# Designing a minibinder against a bacterial thioredoxin-dependent peroxiredoxin

The target, a bacterial thioredoxin-dependent peroxiredoxin, has this sequence: MTIEVGKPAPDFVLNDQHDKPRSLKEFRGKDVIIYFYPKDNTLGCTRQACSFRNIWEEIIATGAVVIGVSPDNPKSHTQFIDKHELPFDLLCDPDMSMMSKYGAYGEKMLYGVKRLGVIRSTVWIGPDGNVVKHWKKVKVNVKSDHPEHVLKALAGK

The binder starts as: DIDFEDVLNIYDDMKDLITSPEEKRRILRVFRRAMRRYGLEAELEAEYRAARASGDLDELAEKLFRRIEQQ

A model of the two together, with the target as the first chain:
């Protein structure tokens, strides 16, 4: 399934790190940045989360909210948040239902190895619930500035 | 040029799914190229030989990732 810029984002209801249900509808009136990542506490996922943390105040100054989504459970998310002092919420998608609707689950390839998994990606959903931008495949290298690209996009609205 | 940091991140995401000795040998050859690119051949030779012998690439991948990160 593929999301489309200018169209309504697919709906979701997922538990956050405190095991509380969260929904897309709660973000009406705000820009929301949702980033999808494979697993708490891996090297790349830690770098990505910390990079968003490092510019989080600048992002919220634009009026936007950041949330992360992975298959991990609320206990894992709470530990990951506490360990790295993440200032944003993480949602739990254990059966990949939201990630599949958002194009964040699919084939990954590494030098002839092809497997299904979470595809690192980010979506910007506007105040009306429509998709504004979709970063379909995100790198988390040390020199990657993906959260800065997100901030730049938000600042230019 | 090959983005070796991205290669190592993708490996880390997929490693539990990489089971075939041939797949592991292909990935190990890419790790060796990264070692050459960053001047780490002497430093990580023992880890490389261990990975080649055992088929367990995880320690080499983690050390290579950390060393490239420090560049």
């Amino acid at each position: 399934m593929t999301i489309e810029v200018g169209k309504p984002a697919p709906d979701f209801v997922l538990n956050d790190q405190h095991d509380k249900p969260r929904s897309l509808k709660e973000f009406r009136g705000k820009d929301v940045i949702i980033y999808f990542y494979p697993k708490d506490n891996t090297l790349g996922c830690t770098r990505q989360a910390c990079s968003f943390r490092n510019i989080w105040e600048e992002i919220i100054a634009t009026g936007a909210v950041v949330i992360g989504v992975s298959p991990d459970n609320p206990k894992s998310h709470t530990q990951f948040i506490d360990k790295h002092e993440l200032p944003f919420d993480l949602l739990c998608d254990p059966d990949m239902s939201m990630m599949s609707k958002y194009g964040a689950y699919g084939e990954k390839m590494l030098y002839g190895v092809k497997r299904l998994g979470v595809i690192r990606s980010t979506v910007w959903i506007g105040p009306d619930g429509n998709v504004v931008k979709h970063w379909k495949k995100v790198k988390v290298n040390v020199k990657s500035d993906h959260p800065e690209h997100v901030l730049k996009a938000l600042a230019g609205k | 040029d090959i983005d070796f940091e991205d290669v190592l991140n993708i490996y880390d995401d997929m490693k539990d799914l990489i089971t075939s000795p041939e797949e592991k040998r292909r990935i190990l050859r890419v790790f060796r190229r990264a070692m050459r690119r960053y001047g780490l051949e002497a430093e990580l030779e023992a880890e490389y030989r261990a990975a080649r012998a055992s088929g367990d690439l995880d320690e080499l991948a983690e050390k290579l990732f950390r060393r490239i990160e420090q560049q």

Every structure and binding effect described here is predicted by computation, not measured.

## Helix 1 and its surroundings

What happens when helix 1 of the binder gives up two negative charges through D6S+D13Q? The pair is predicted to destabilize the complex, and the starting design stays as the baseline. There, D6 rests against the target's K139, while D13 touches P38 and forms salt bridges with K108 and R120. The variant has no reliable pose. Losing charge near these basic residues is a plausible cause, though neither mutation is tested alone.

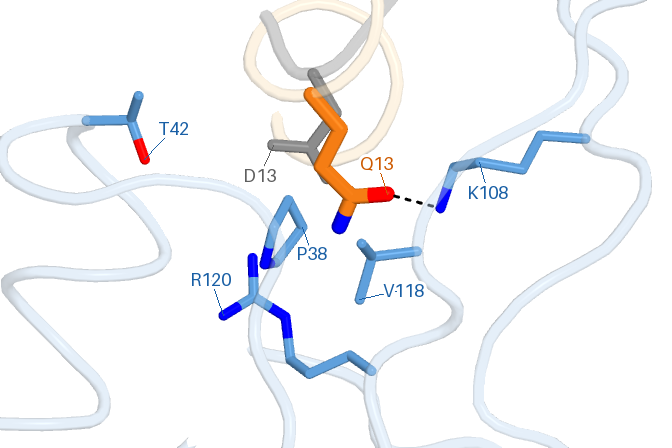
D13Q beside the target's P38, K108 and R120, with the old side chain gray, the new one orange and target residues blue. These views use one predicted model apiece and draw its polar contacts as dashes; a bond that most other predictions lack is treated as absent in the text.

How about V7I+R66M, in helices 1 and 4? Predicted stability is essentially unchanged, so neither mutation is kept. V7 touches the target's Y111, and the longer isoleucine also reaches L110, as the binder's M14 now does. Position 66 only grazes the target's L43 either way. Extra hydrophobic contact does not necessarily bring a gain.

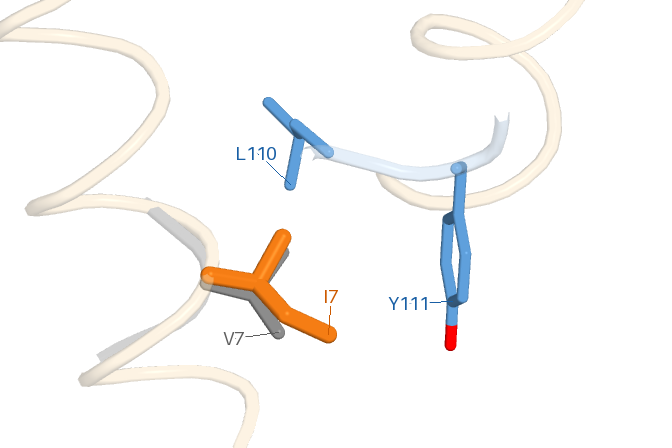
V7I with the target's L110 and Y111.

Can the binder take two more acids, L17D+R52E, in helices 1 and 3? This combination is predicted to stabilize the complex and becomes the baseline. Like the leucine, D17 lies against the target's R115 and hydrogen-bonds to it through the backbone. Position 52 has no lasting target contact in either form. The unchanged contacts do not explain the gain, though added negative charge may suit a site rich in lysine and arginine.

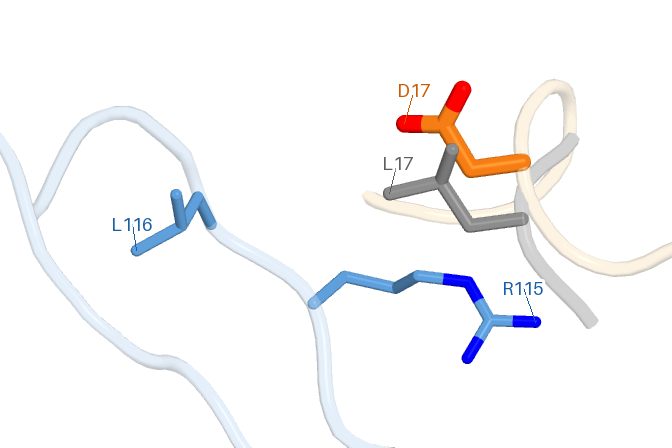
L17D with the target's R115 and L116.

What follows from D1E+I10E, at the N-terminus and in helix 1? The prediction is a more stable complex, and both mutations are carried forward. I10 touches the target's L110, whereas E10 does so and adds a salt bridge to K108. Meanwhile the binder's D13 loses its own bridge to K108, and its Y11 and I27 leave L110. Position 1 makes no consistent contact before or after, so the new bridge is the likelier, but unproven, explanation.

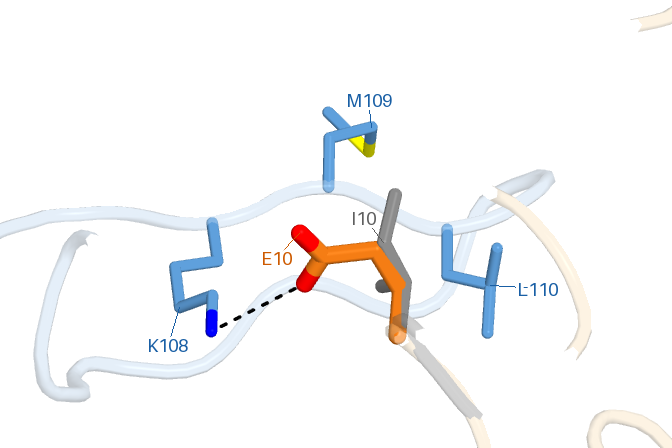
I10E with the target's K108, M109 and L110.

## Helices 2 and 4 and the edges of the site

Where does I2W+F65D, in the opening loop and helix 4, leave the design? It is predicted to destabilize the complex and is set aside. W2 settles against the target's Y111, which I2 only brushes. However, F65 leans on the target's L43 and R47, while D65 hardly reaches L43. The binder's E5 also loses a salt bridge to R47. A short, charged side chain is probably a poor partner for L43.

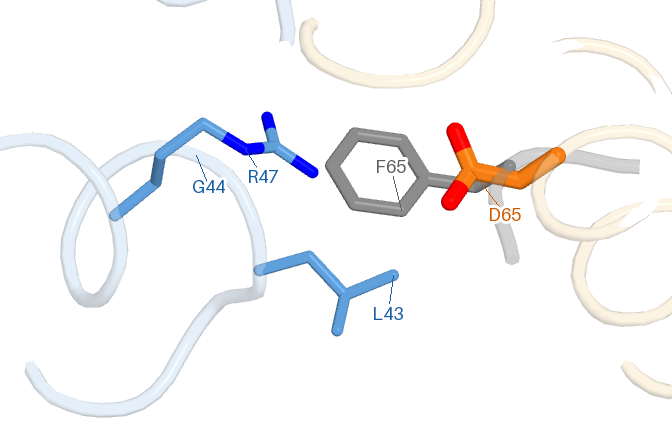
F65D with the target's L43, G44 and R47.

What does E23L do on its own in helix 2? Leucine here is predicted to destabilize the complex, so the glutamate stays. E23 touches the target's V113 and forms a salt bridge with R115. L23 contacts Y111 and R115 but cannot pair with the arginine's charge. Hydrogen bonds appear along helix 1 as other contacts disappear, and apparently they do not make up for the lost bridge.

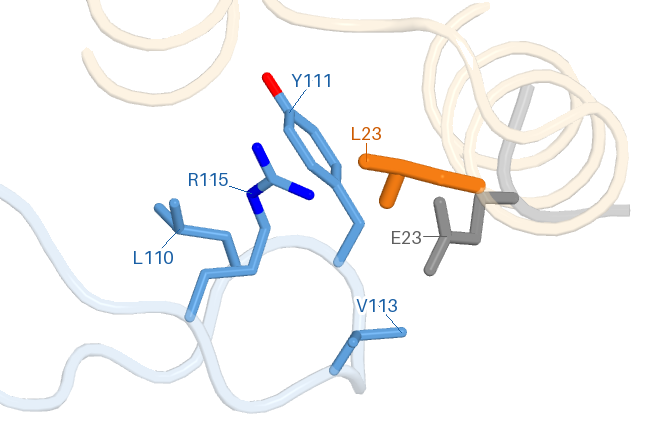
E23L with the target's Y111, V113 and R115.

How does helix 2 respond to R26K+V30F? Together they are predicted to stabilize the complex, giving a new baseline. R26 hydrogen-bonds to the backbone of the target's Y111, while K26 bonds to that of G112 and lies against G112 and V113. Position 30 keeps touching Y111, now with an aromatic ring that may cover the tyrosine better. The binder's D6 and N9 also gain hydrogen bonds to the target's N141. The credit cannot be divided between the two mutations.

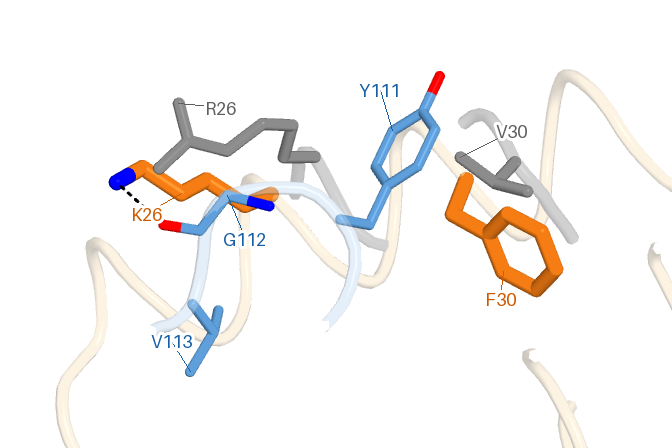
R26K+V30F with the target's Y111, G112 and V113.

## The face shared by helices 1 and 2

What is the effect of D16Q in helix 1? The complex is predicted to be about as stable as before, and the baseline keeps D16. The aspartate's salt bridge with the target's K39 becomes a hydrogen bond from glutamine. A neutral polar partner seems sufficient for this lysine.

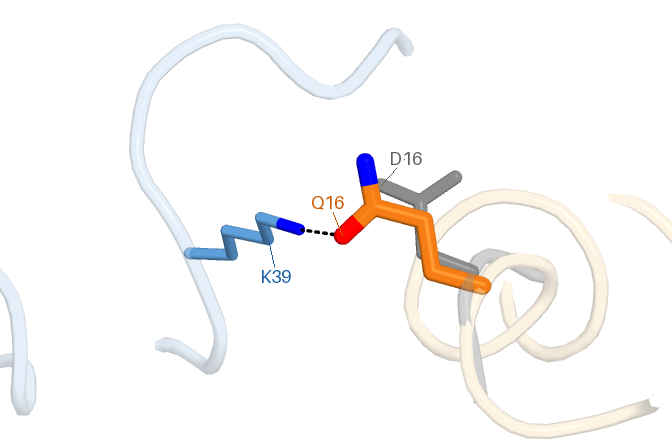
D16Q with the target's K39.

What comes of placing new aromatic side chains on both helices with Y11W+K26F? They are predicted to destabilize the complex severely and are dropped. In the baseline, Y11 is back against the target's L110, and K26 bonds to the G112 backbone. No dependable pose emerges for the variant. Tryptophan may crowd the interface, and phenylalanine cannot make the lysine's hydrogen bond, but both explanations are inferences.

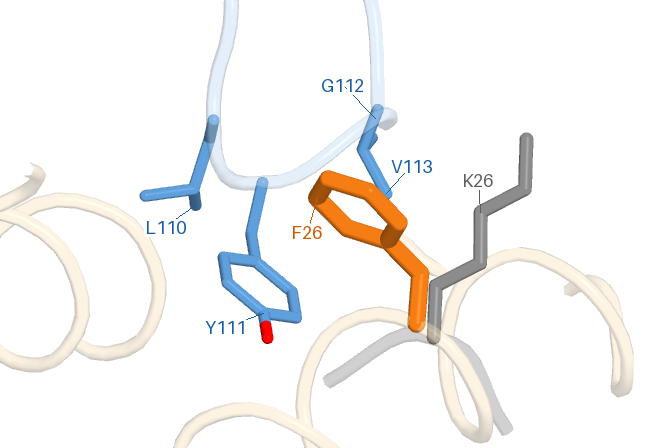
K26F, with the variant overlaid on the earlier design's pose, near the target's Y111, G112 and V113.

How does I27L+F30H, within helix 2, fare? A large destabilization is predicted, leaving the baseline in place. The baseline's I27 touches the target's L110 and V113, but L27 holds no stable contact. H30 stays against Y111 and adds a hydrogen bond to its backbone, while the binder's Y11 loses L110. This hydrophobic patch seems to depend on side-chain shape, although the more polar ring at 30 could also be responsible.

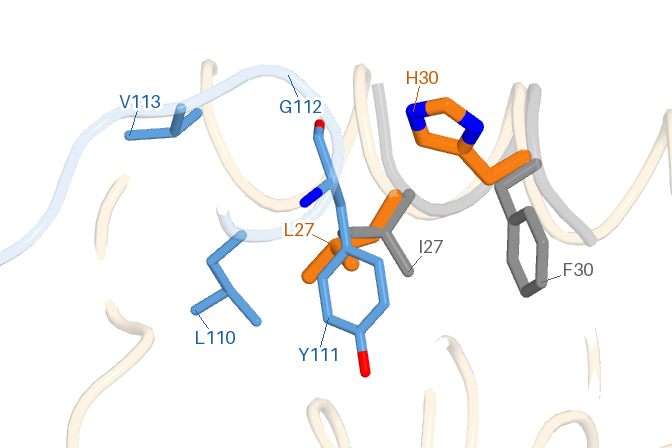
I27L+F30H with the target's L110, Y111 and V113.

Does one more acid, V7D, suit helix 1? It is predicted to destabilize the complex, so valine remains. V7 now sits against the target's L110, whereas D7 merely skims Y111. The binder's Y11 also loses L110, though its E10 regains it. With isoleucine tolerated earlier, position 7 appears to need a hydrophobic side chain.

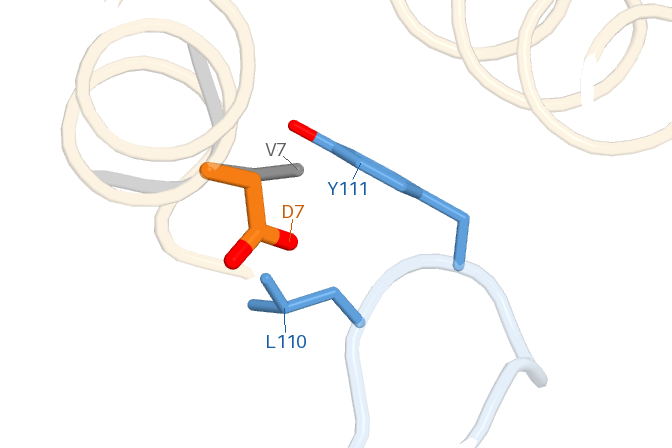
V7D with the target's L110 and Y111.

What if D13Q returns, this time as D13Q+V30's counterpart mutation F30V, that is, D13Q+F30V? The pair is predicted to destabilize the complex strongly and is not adopted. D13 touches the target's P38, hydrogen-bonds to T42 and forms a salt bridge with R120, and Q13 retains only the P38 contact. V30 still meets Y111, with a smaller surface than phenylalanine offers. The binder's D6 and N9 lose their bonds to N141. Both trials with Q13 point toward aspartate here, though neither isolates it.

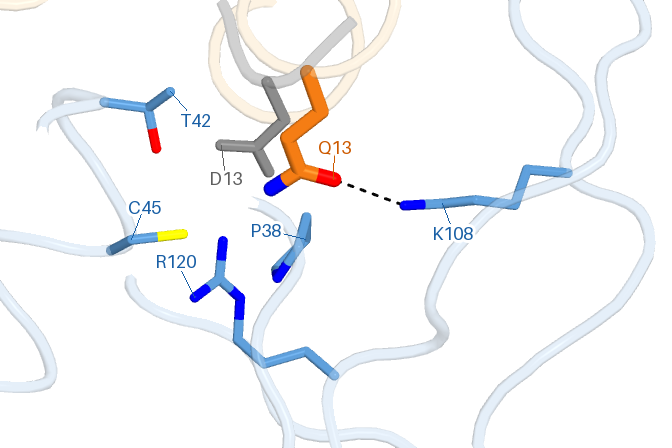
D13Q with the target's P38, T42 and R120.

## The hydrophobic patch and the region around L43 and V142

What results from I27E+E69D, in helices 2 and 4? The modelled complex is greatly destabilized, and the baseline stands. E27 loses the isoleucine's contacts with the target's L110 and V113. D69, one carbon shorter than glutamate, loses both the salt bridge to R47 and the contact with V142. The binder shifts position, and its V7 and Y11 come away from L110. Either a charge at the hydrophobic patch or the reduced reach could be the cause.

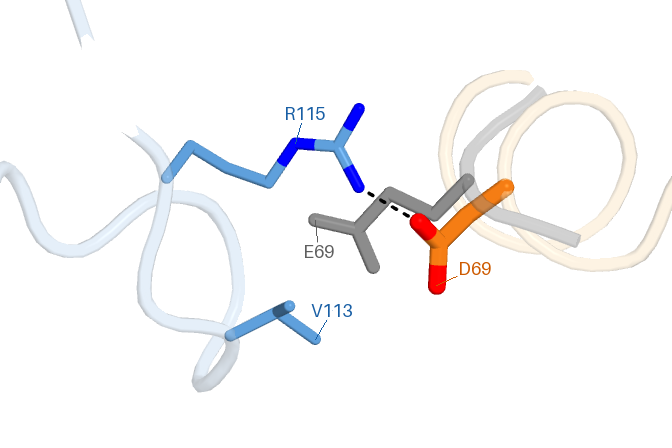
E69D, with the old binder overlaid on the new pose and the target's V113 and R115 drawn.

How does the middle of helix 1 take E10P+Y11A? These mutations are predicted to destabilize the complex sharply and are discarded. The baseline's E10 pairs with the target's K108 and its Y11 touches L110, but the variant cannot be placed with confidence. Proline removes the charge and tends to break helices, while alanine offers L110 little surface, so both probably contribute.

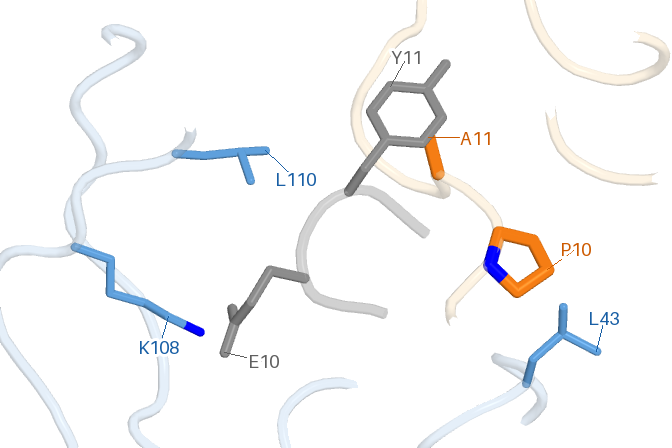
E10P+Y11A, with the variant overlaid on the earlier design's pose, near the target's K108 and L110.

And what of E5L+F30V, spanning helices 1 and 2? A much less stable complex is predicted, so the baseline is unchanged. E5 touches the target's N141 and V142 and hydrogen-bonds to the V142 backbone, but L5 keeps only the N141 contact. V30 remains against Y111, and the D6 and N9 bonds to N141 vanish again. Every replacement of F30 has accompanied a large predicted loss, which suggests the ring matters, although a second mutation is always present.

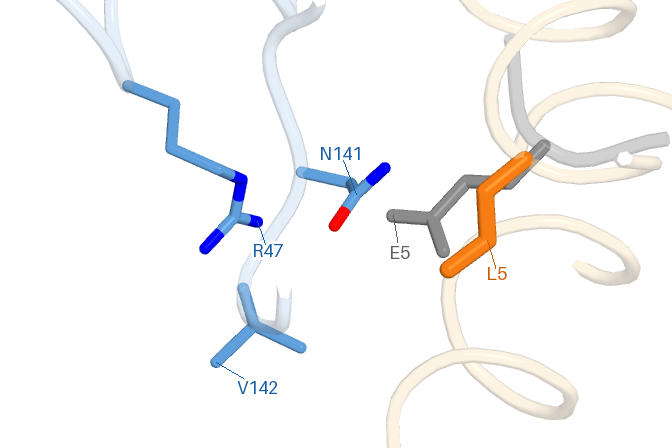
E5L with the target's R47, N141 and V142.

What difference does F65L make in helix 4? This single mutation is predicted to stabilize the complex and joins the baseline. Both side chains rest on the target's L43. Elsewhere a few contacts lapse, including the binder's N9 bond to N141 and its K26 packing against G112. The contacts do not account for the gain, though leucine may simply fit L43 more comfortably.

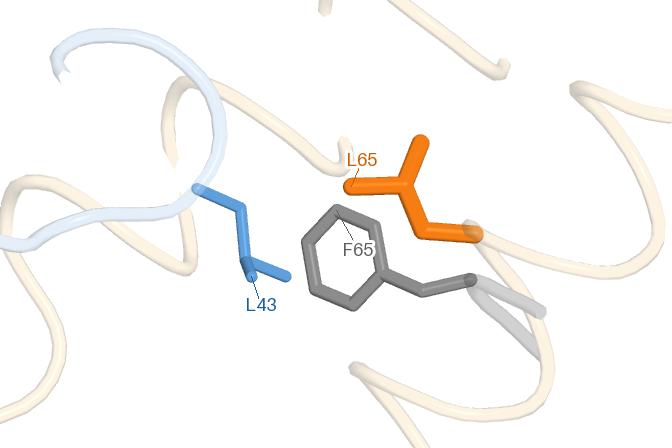
F65L with the target's L43.

How does R33Q+L65M, in helices 2 and 4, compare? It is predicted to destabilize the complex, so R33 and L65 stay. Q33 hydrogen-bonds to the target's Y111, which R33 scarcely touches, and the binder's N9 regains its bond to N141. M65 contacts L43 just as leucine does. These contacts leave the loss unexplained, and either mutation could be behind it.

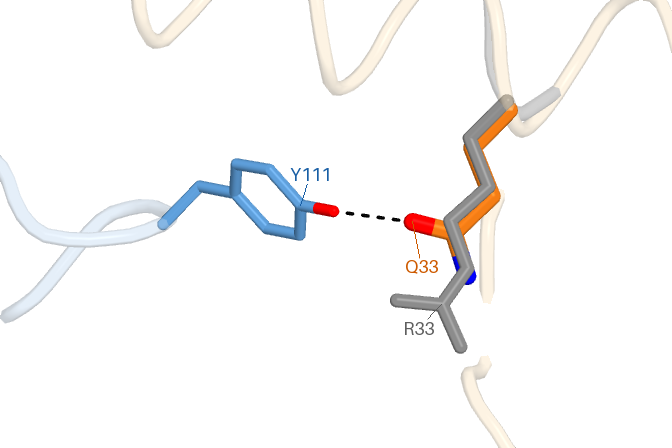
R33Q with the target's Y111.

## What the target wants from a binder

The best design carries D1E+I10E+L17D+R26K+V30F+R52E+F65L. It has a confidently modelled interface and is predicted to form a far more stable complex than the starting design.

Its sequence is: EIDFEDVLNEYDDMKDDITSPEEKRKILRFFRRAMRRYGLEAELEAEYRAAEASGDLDELAEKLLRRIEQQ

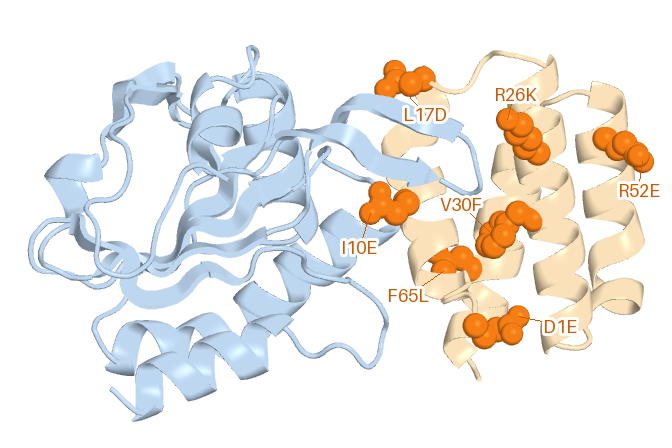
The whole final complex, with the target pale blue, the binder pale orange and side chains that differ from the start as orange spheres.

The predictions favor a hydrophobic cluster on the binder, with V7, Y11, M14 and I27 against the target's L110, I27 and K26 against V113, and F30 against Y111. On helix 4, leucine at 65 is the favored partner for the target's L43.

Around these, the predictions favor acids that can reach the target's basic residues: binder E10 to K108, D13 to R120, E23 to R115 and E69 to R47. The binder's D3 pairs with the target's K139, and its E5 bonds to the V142 backbone. D17 sits by R115, while position 16 accepts aspartate or glutamine opposite K39. Only positions 7, 16, 23 and 65 are mutated alone, so the other preferences are less certain.

The predictions argue against acids at the hydrophobic positions 7, 27 and 65, against neutralizing E5, D13 or E23, and against shortening E69. They also disfavor proline within helix 1 and the replacements tried for Y11, K26, I27 and F30. An extra hydrogen bond or hydrophobic contact is not enough by itself to predict a more stable complex.